# Fitting a nanobody to a DUF4258 domain-containing protein

How does a binder grip a surface where small alanines leave the backbone within reach, while long, charged side chains stand close by? It has to cover nonpolar patches without leaving polar groups cut off from water and short of partners. That is the problem posed by a site of helices, strands and loops on our target, a DUF4258 domain-containing protein from Pseudomonadota.

The target sequence is: MDYRLTPHAAARIAERAIPADWLDATLQEPGQLVELANPRCEYRRVFVRGGRRLLLRVVCEGDLVITALLTSKLAKYGVPES

The starting binder is a nanobody of 122 residues: QVQLQESGGGLVQPGGSLRLSCSASGSISSLDIMGWYRQALGKQRELVANIASNGNTNYIDSVKGRFTISRDNAKNMVYLQMNSLKPEDTAVYFCNAVSLRRGAVTEMYRYWGQGTQVTVSS

Backbone model:
Amino acid sequence: MDYRLTPHAAARIAERAIPADWLDATLQEPGQLVELANPRCEYRRVFVRGGRRLLLRVVCEGDLVITALLTSKLAKYGVPES
Amino acid sequence: QVQLQESGGGLVQPGGSLRLSCSASGSISSLDIMGWYRQALGKQRELVANIASNGNTNYIDSVKGRFTISRDNAKNMVYLQMNSLKPEDTAVYFCNAVSLRRGAVTEMYRYWGQGTQVTVSS
């Protein structure tokens, strides 16, 4: 079974057409995994689009995706420069 | 249970154009995201372009300005107009669709076509 989404996460994913394979890669092979306030975790992975680096941030409780955010502000999240 | 059927592939010279079409049929409540992936021989399948039902689009850098994705929500069709084709665009192109089925939680269902060959060769 694939992961499940809250209505909020589903709306963000649909609105931005976030690729499903980016979500899969982020959850399966994150570049960073950050433990948040129990029981939440945040999975992070960098993707390149249009010559720009973007960070996909996926907040989960178990197999439930709470939200997904795509940002260009990599330094804010401690992402190593390339 | 959604079936995706691609059409429009073929052999074309560099600089040429092709238009890919994909129709969705079956038990469809909604297709929130439709798109195109491609797989060249010996490589992993990669996103080319996708489009949300609200019209928002994404393209990979190598096709931006040359390819245009569009969709017809009423007919559950997605199209890829490919202009200024280059040999590196040679690949099998797969239609992809994502349905977000609402309930107490939302489940994501993904569908794939069987692919259509695009060959750009002199």

Every structure and binding effect here is computed rather than measured. Residues are numbered sequentially along each chain, not by an antibody convention.

In the starting model, the nanobody's first binding loop, CDR1, rests against target I13, A14 and A17. CDR2 forms hydrogen bonds with the target backbone from E15 to A17, while CDR3 reaches the strand at R4 and L5 and the helix at A10 and A14. Framework residues also take part. Each candidate carries one substitution in the parent sequence, meaning the best design so far.

## Around the target's alanine-rich helix

Does the A52→H variant weaken or strengthen the association of the binder with the target? It is predicted to weaken it. Binder A52, in CDR2, only grazes target A14, E15 and A17. With histidine there, the binder has no reliable modelled position, so there are no new contacts to read. One possibility is that the space beside this alanine is too small for a ring.

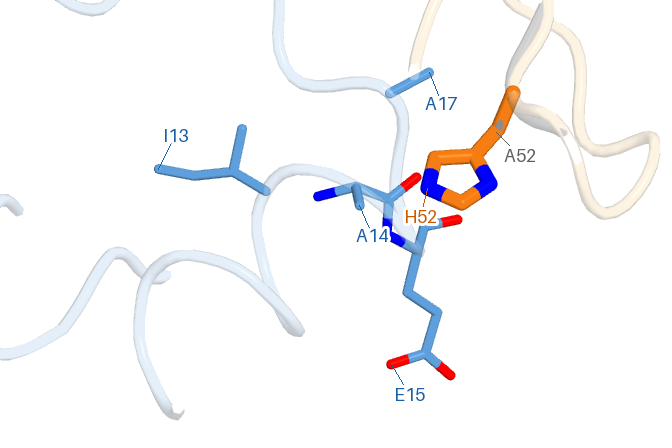
A52→H is overlaid on the parent's pose, with the old side chain in gray, the new one in orange, and target I13, A14, E15 and A17 in blue. Dashes in these pictures mark polar contacts in a single prediction; some don't hold up in repeat predictions, and the text doesn't count them.

What happens to affinity for the target when L100→Y is introduced into the binder? Predicted affinity falls. Binder L100, in CDR3, lies against target A10 and A14, whose methyl groups offer a shallow nonpolar surface. The tyrosine variant cannot be placed with confidence. A broad, rigid ring with a polar tip may fit that surface less well than leucine does.

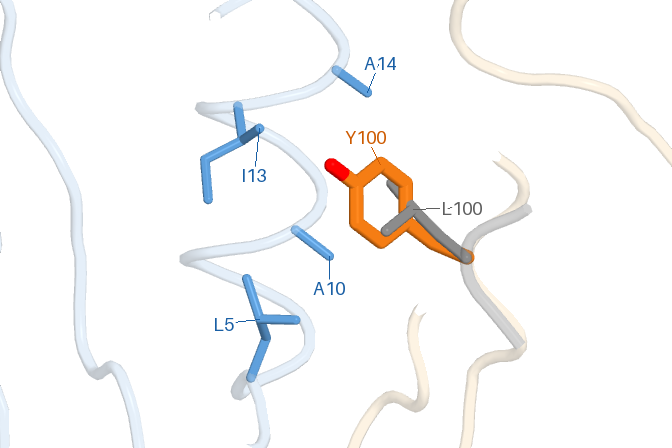
L100→Y is shown with target L5, A10, I13 and A14.

If you tried M108→V in the binder, what outcome for binding would you anticipate? The prediction is a decline. Binder M108, also in CDR3, touches target L5, whereas the valine variant has no dependable binding geometry. Valine is shorter and branches next to the backbone, so it may lack the reach of a flexible methionine.

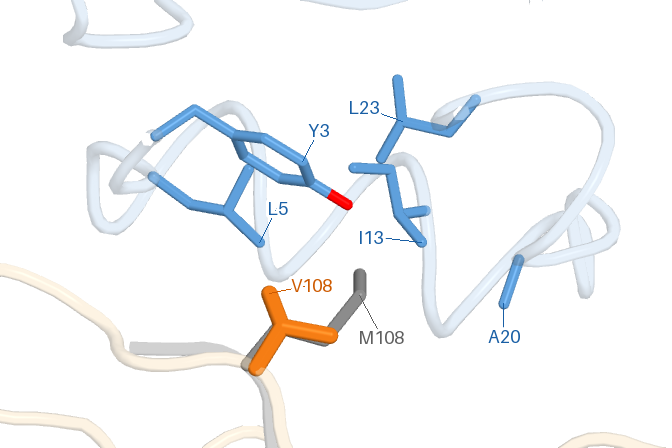
M108→V is shown with target Y3, L5, I13, A20 and L23.

## The strand surface at target R4

Can you tell whether binding gets worse or better with V105→Q? Most likely neither, according to the prediction, and the parent sequence keeps valine. Binder V105 rests on target R4 and L64, while glutamine keeps only R4.

Elsewhere, binder I60 meets target R49, and binder D61 gains a salt bridge to target R52, although binder K64 brings a like charge near that arginine. Binder Y37 and L47 lose their packing against target D21 and P19, respectively, and binder N58 loses its hydrogen bond to the target A17 backbone. These gains and losses may roughly cancel.

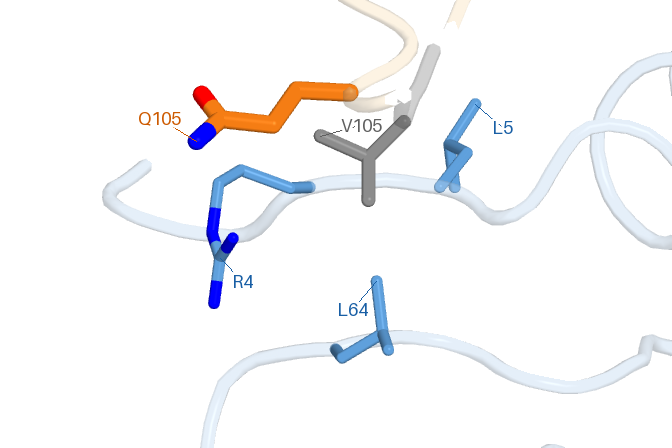
V105→Q is shown with target R4, L5 and L64.

## The helix face under CDR1 and CDR3

Which better describes the I33→V variant: a stronger binder than the parent sequence, or a weaker one? A weaker one, as modelled. Binder I33, in CDR1, spans target I13, A14 and A17. Valine is just one carbon smaller, yet the variant's placement becomes uncertain. That carbon may be needed to fill the space against such small target residues.

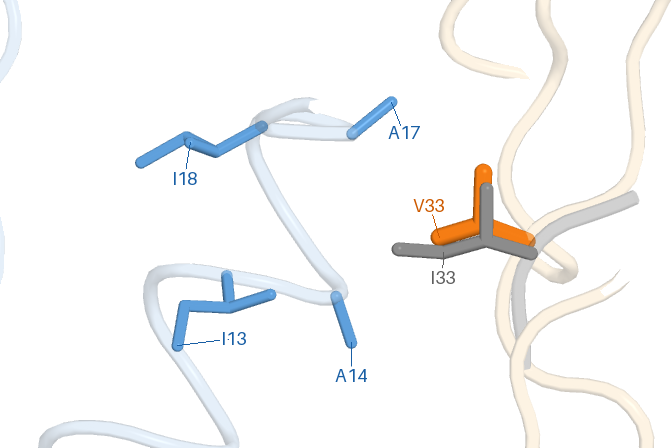
I33→V is shown with target I13, A14, A17 and I18.

Does D32→L, next door, weaken or strengthen the association? It weakens the computed association. Binder D32 only brushes target A14, and the leucine variant yields no trustworthy arrangement of the complex. So slight a contact does not explain the loss. Aspartate may be useful for facing water or supporting the loop's shape.

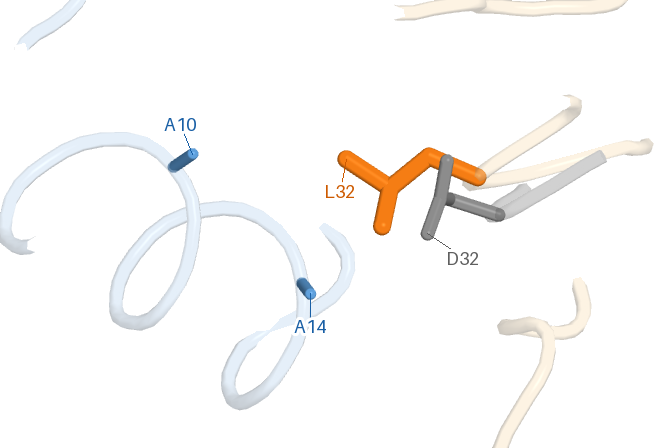
D32→L is shown with target A10 and A14.

What happens to affinity when L100→R is introduced? It is predicted to fall. The leucine that covers target A10 and A14 gives way to a long, positively charged side chain, and the model no longer settles on a position for the binder. Burying a charge is costly, and alanine side chains offer nothing to offset it, which may account for the result.

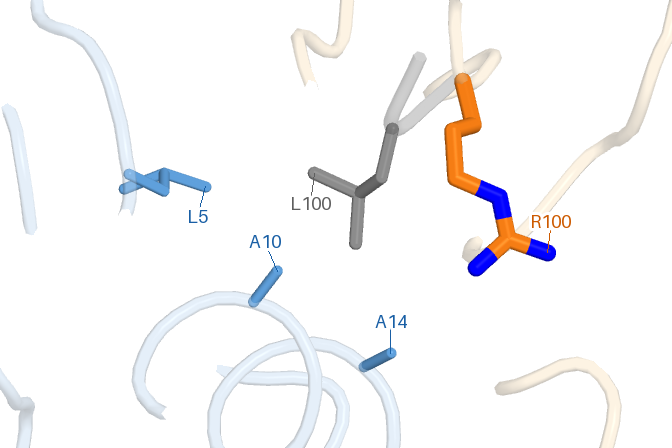
L100→R is overlaid on the parent's pose beside target L5, A10 and A14.

If you tried the uncharged L100→Q instead, what would you anticipate? A decline is again predicted. Glutamine is nearer to leucine in size, but it would bring a polar amide to target A10 and A14, and this complex is also poorly defined. Taken together, tyrosine, arginine and glutamine suggest that the patch prefers leucine's compact, wholly nonpolar shape.

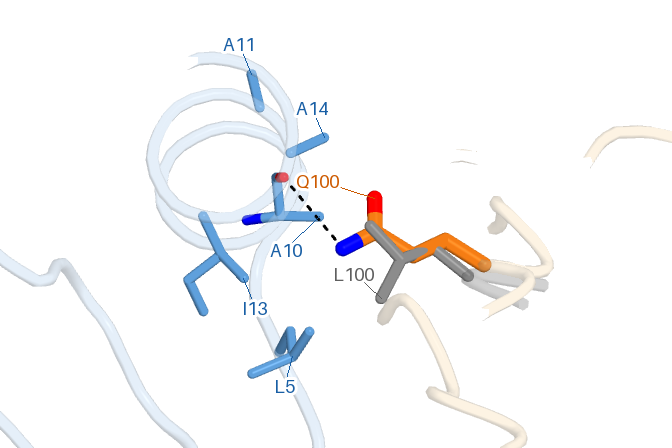
L100→Q is shown with target L5, A10, A11, I13 and A14.

## The helix end and target R49

Does binding get worse or better with N58→S? Worse, most likely, going by the prediction. Binder N58, in CDR2, forms hydrogen bonds with the backbone of target R16 and A17, and both bonds to and leans on target R49. Where the serine variant sits is unclear. Serine can form hydrogen bonds too, but it is probably too short to link the partners that the amide reaches.

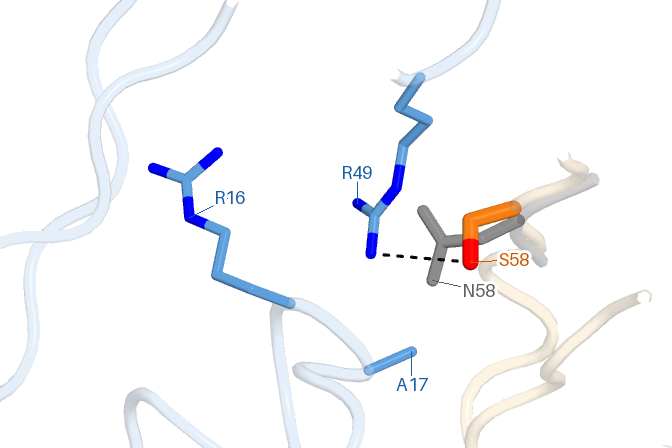
N58→S is shown with target R16, A17 and R49.

## Where strand and helix meet

Is the T106→V variant a stronger binder than the parent sequence, or a weaker one? It is predicted to be stronger, and it becomes the parent sequence. Binder T106, in CDR3, makes a backbone-to-backbone hydrogen bond with target L5 and sits against L5 and A10. Valine keeps all of this and adds target P7. Elsewhere, binder E107 gains contact with target R4, while binder L47 loses target P19.

The substitution replaces a hydroxyl with a methyl while preserving the branched shape. That plausibly suits a nook lined by leucine, proline and alanine.

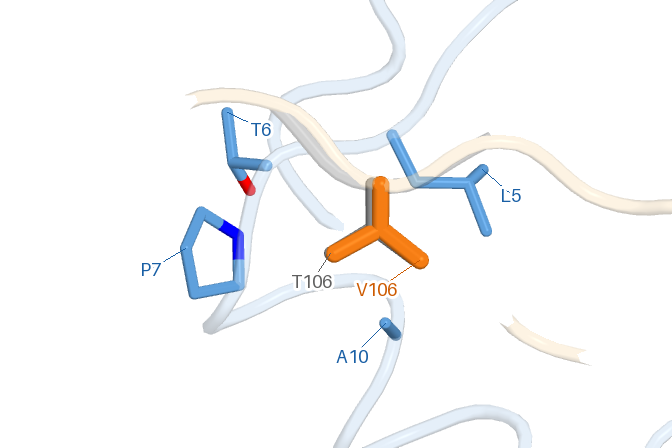
T106→V is shown with target L5, T6, P7 and A10.

Does I33→L weaken or strengthen the association of this new parent sequence with the target? It weakens it in the model. Leucine retains target A14 and A17 but loses I13. Binder N58 also loses its bond to the target R16 backbone, and binder L100 and E107 part from target A14 and R4, respectively. Since valine fares poorly too, position 33 seems to need both the size and the branching of isoleucine.

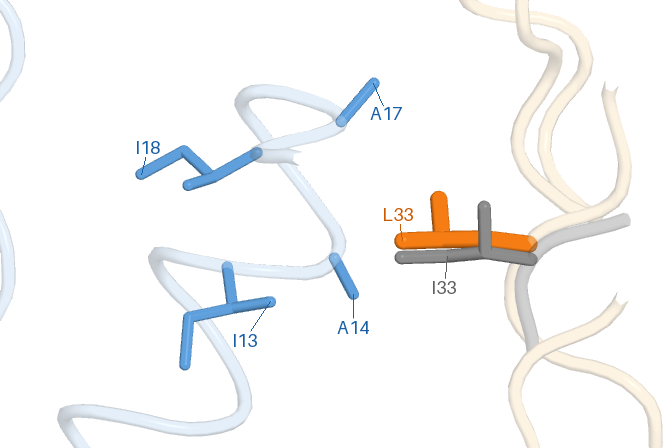
I33→L is shown with target I13, A14, A17 and I18.

What happens to affinity when V105→W is introduced? Computed affinity falls. Tryptophan lies against target R4 and L64, just as valine does, so the contacts do not explain the drop. The large ring finds no additional partner and may simply be harder to accommodate.

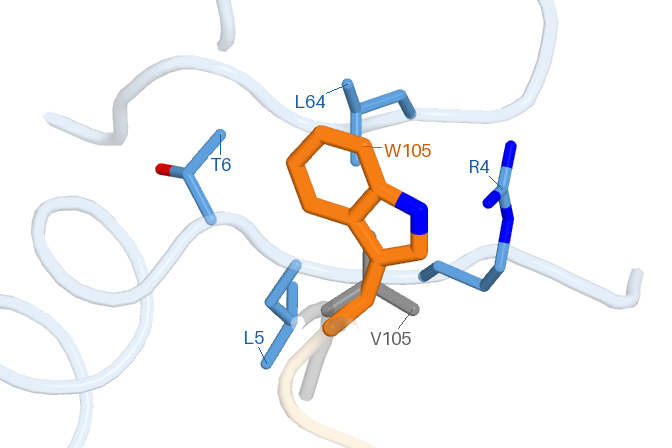
V105→W is shown with target R4, L5, T6 and L64.

If you tried V105→T, what outcome would you anticipate? Essentially no change is predicted, so valine stays. Threonine has nearly the same shape and keeps the contacts with target R4 and L64. Along with the glutamine candidate, this suggests that binder position 105 tolerates polarity, perhaps because water can still reach it beside the arginine.

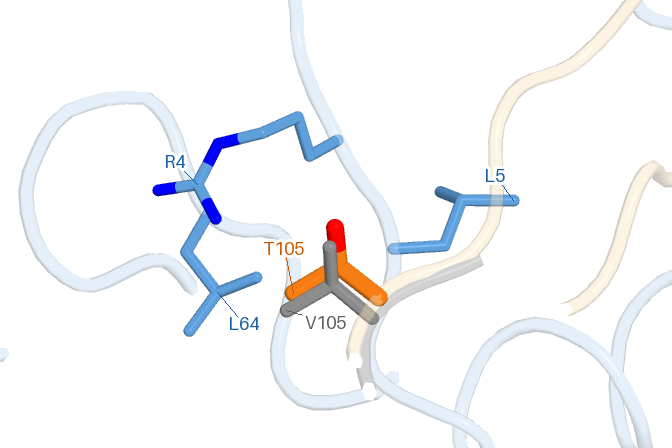
V105→T is shown with target R4, L5 and L64.

## The CDR2 and CDR3 sides of the interface

Can you tell whether binding gets worse or better with N56→W? Better, most likely: predicted binding improves, and W56 joins V106 in the parent sequence. Binder N56 forms a hydrogen bond with the backbone of target E15. Tryptophan gives that up and rests against target R16. An aromatic ring can interact well with both the hydrocarbon stem and the charged end of arginine, which may outweigh the lost bond.

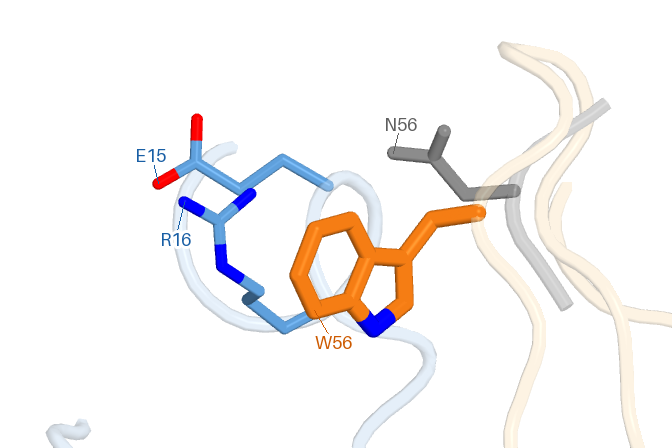
N56→W is shown with target E15 and R16.

With W56 in place, which better describes the reversal V106→T: a stronger binder or a weaker one? A much weaker one, by prediction. In this comparison, both residues make the backbone hydrogen bond with target L5 and touch L5 and A10, so the contacts alone do not account for the gap. A likely cost is taking threonine's hydroxyl out of water and into nonpolar surroundings.

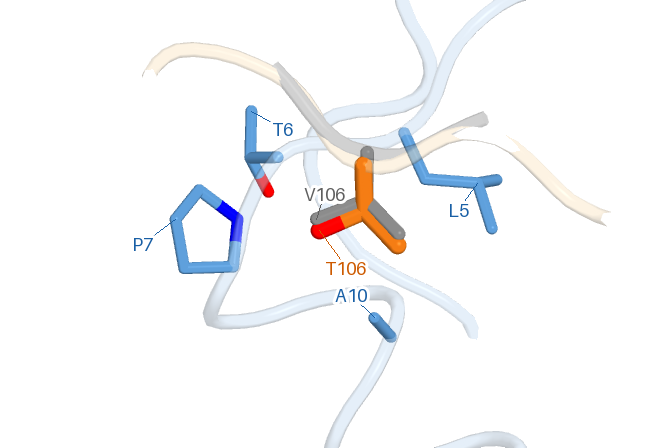
V106→T is shown with target L5, T6, P7 and A10.

Does V106→L weaken or strengthen the association? It is predicted to weaken it greatly. Valine sits against target L5 and A10, but the leucine variant has no convincing placement. Nonpolar character alone appears insufficient here. Leucine's extra length may crowd the nook and disturb the neighboring backbone hydrogen bond.

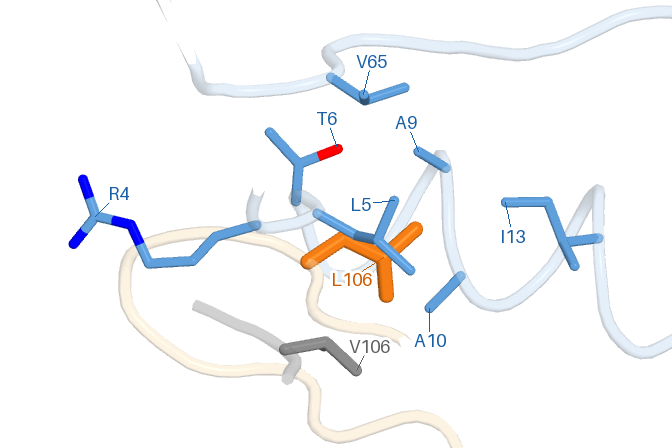
V106→L is overlaid on the parent's pose among target R4, L5, T6, A9, A10, I13 and V65.

What happens to affinity when N54→Y is introduced? Predicted affinity rises, and Y54 is carried into the parent sequence. Before the substitution, binder N54 in CDR2 forms a hydrogen bond with the target E15 backbone. Tyrosine makes no lasting contact with the target at all.

The new contacts appear in CDR3. Binder E107 meets target M1, and binder M108 forms backbone-to-backbone hydrogen bonds with target D2 and Y3, while binder R110 loses a hydrogen bond to Y3. The benefit may therefore be indirect, through better pairing with the target strand, though the contacts do not show how tyrosine would bring that about.

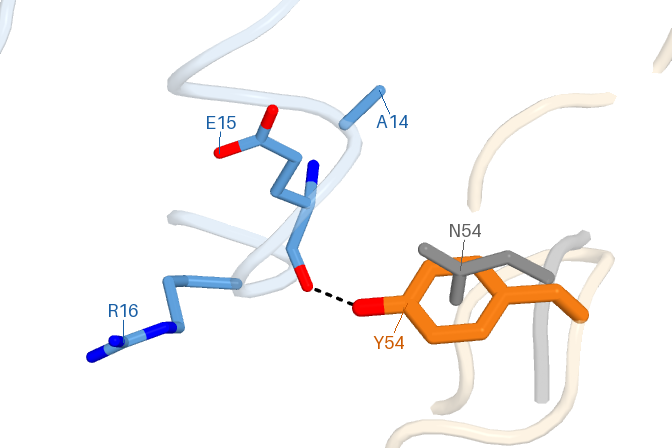
N54→Y is shown with target A14, E15 and R16.

If you tried N50→P, what outcome would you anticipate? A steep decline is predicted. Binder N50, in CDR2, forms a hydrogen bond with the backbone of target A17. Proline touches A17 but has no hydrogen bond to donate. Binder L47 and W56 gain contact with target P19 and A17, respectively, yet hydrogen bonds vanish between binder Y37 and target D21 and between binder N58 and the target R16 backbone. The added packing apparently cannot replace this polar network, and proline may also distort the binder's backbone.

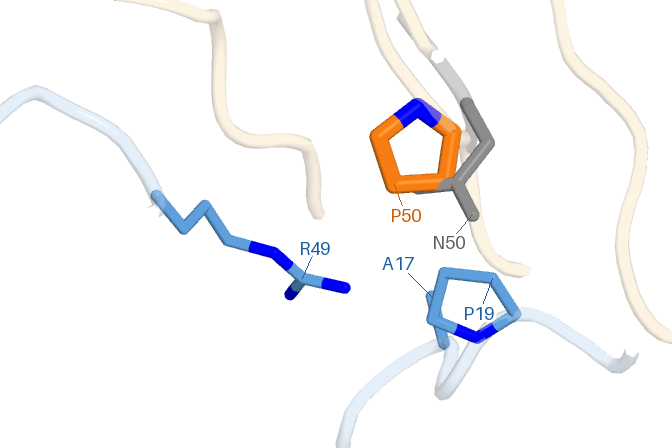
N50→P is shown with target A17, P19 and R49.

With both Y54 and W56 present, does binding get worse or better with V106→T? Far worse, the prediction says. Here valine contacts target L5, P7 and A10 and makes its backbone hydrogen bond to L5, while the threonine variant cannot be positioned reliably. The preference for valine over threonine thus holds in each sequence where the two are compared.

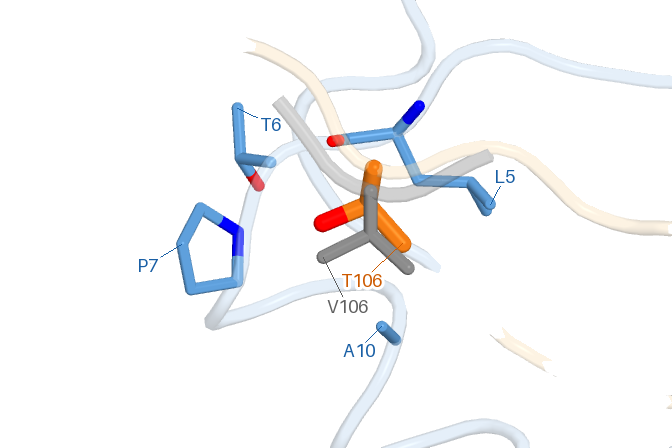
V106→T is overlaid on the parent's pose beside target L5, T6, P7 and A10.

## The interface as a whole

The best design combines T106→V, N56→W and N54→Y. It is predicted to bind far better than the starting nanobody, and its interface is modelled with confidence.

Its sequence is: QVQLQESGGGLVQPGGSLRLSCSASGSISSLDIMGWYRQALGKQRELVANIASYGWTNYIDSVKGRFTISRDNAKNMVYLQMNSLKPEDTAVYFCNAVSLRRGAVVEMYRYWGQGTQVTVSS

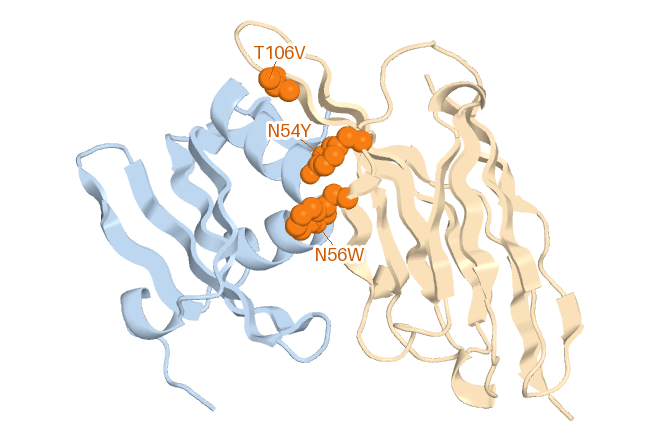
The final complex is shown with the target in pale blue, the binder in pale orange, and the side chains that differ from the start as orange spheres.

What does this target want from a binder? The predictions favor closely fitted nonpolar side chains along its helix and adjoining strand. Binder I33 covers target I13 and A17, binder L100 covers A10 and A14, and binder V106 fills the nook at L5, P7 and A10. The longer binder M108 reaches target Y3, I13 and L23, while the CDR3 backbone pairs with target D2, Y3 and L5.

Around that core, the predictions favor asparagines at binder positions 50 and 58 to bond with the backbone at the helix end, and tryptophan at 56 against target R16. They also favor tyrosine at 54, for less clear reasons. Binder Y37 bonds to target D21, and binder R110 forms salt bridges with target D2 and D24, though no candidate substitutes either residue. Binder position 105 accepts valine, threonine or glutamine.

The predictions argue against histidine at binder position 52, tryptophan at 105, leucine at 32, proline at 50, shortening 58 or 108, and polar or bulky replacements at 100. Even near matches are disfavored in the core, where valine or leucine at 33 and threonine or leucine at 106 all lower predicted binding.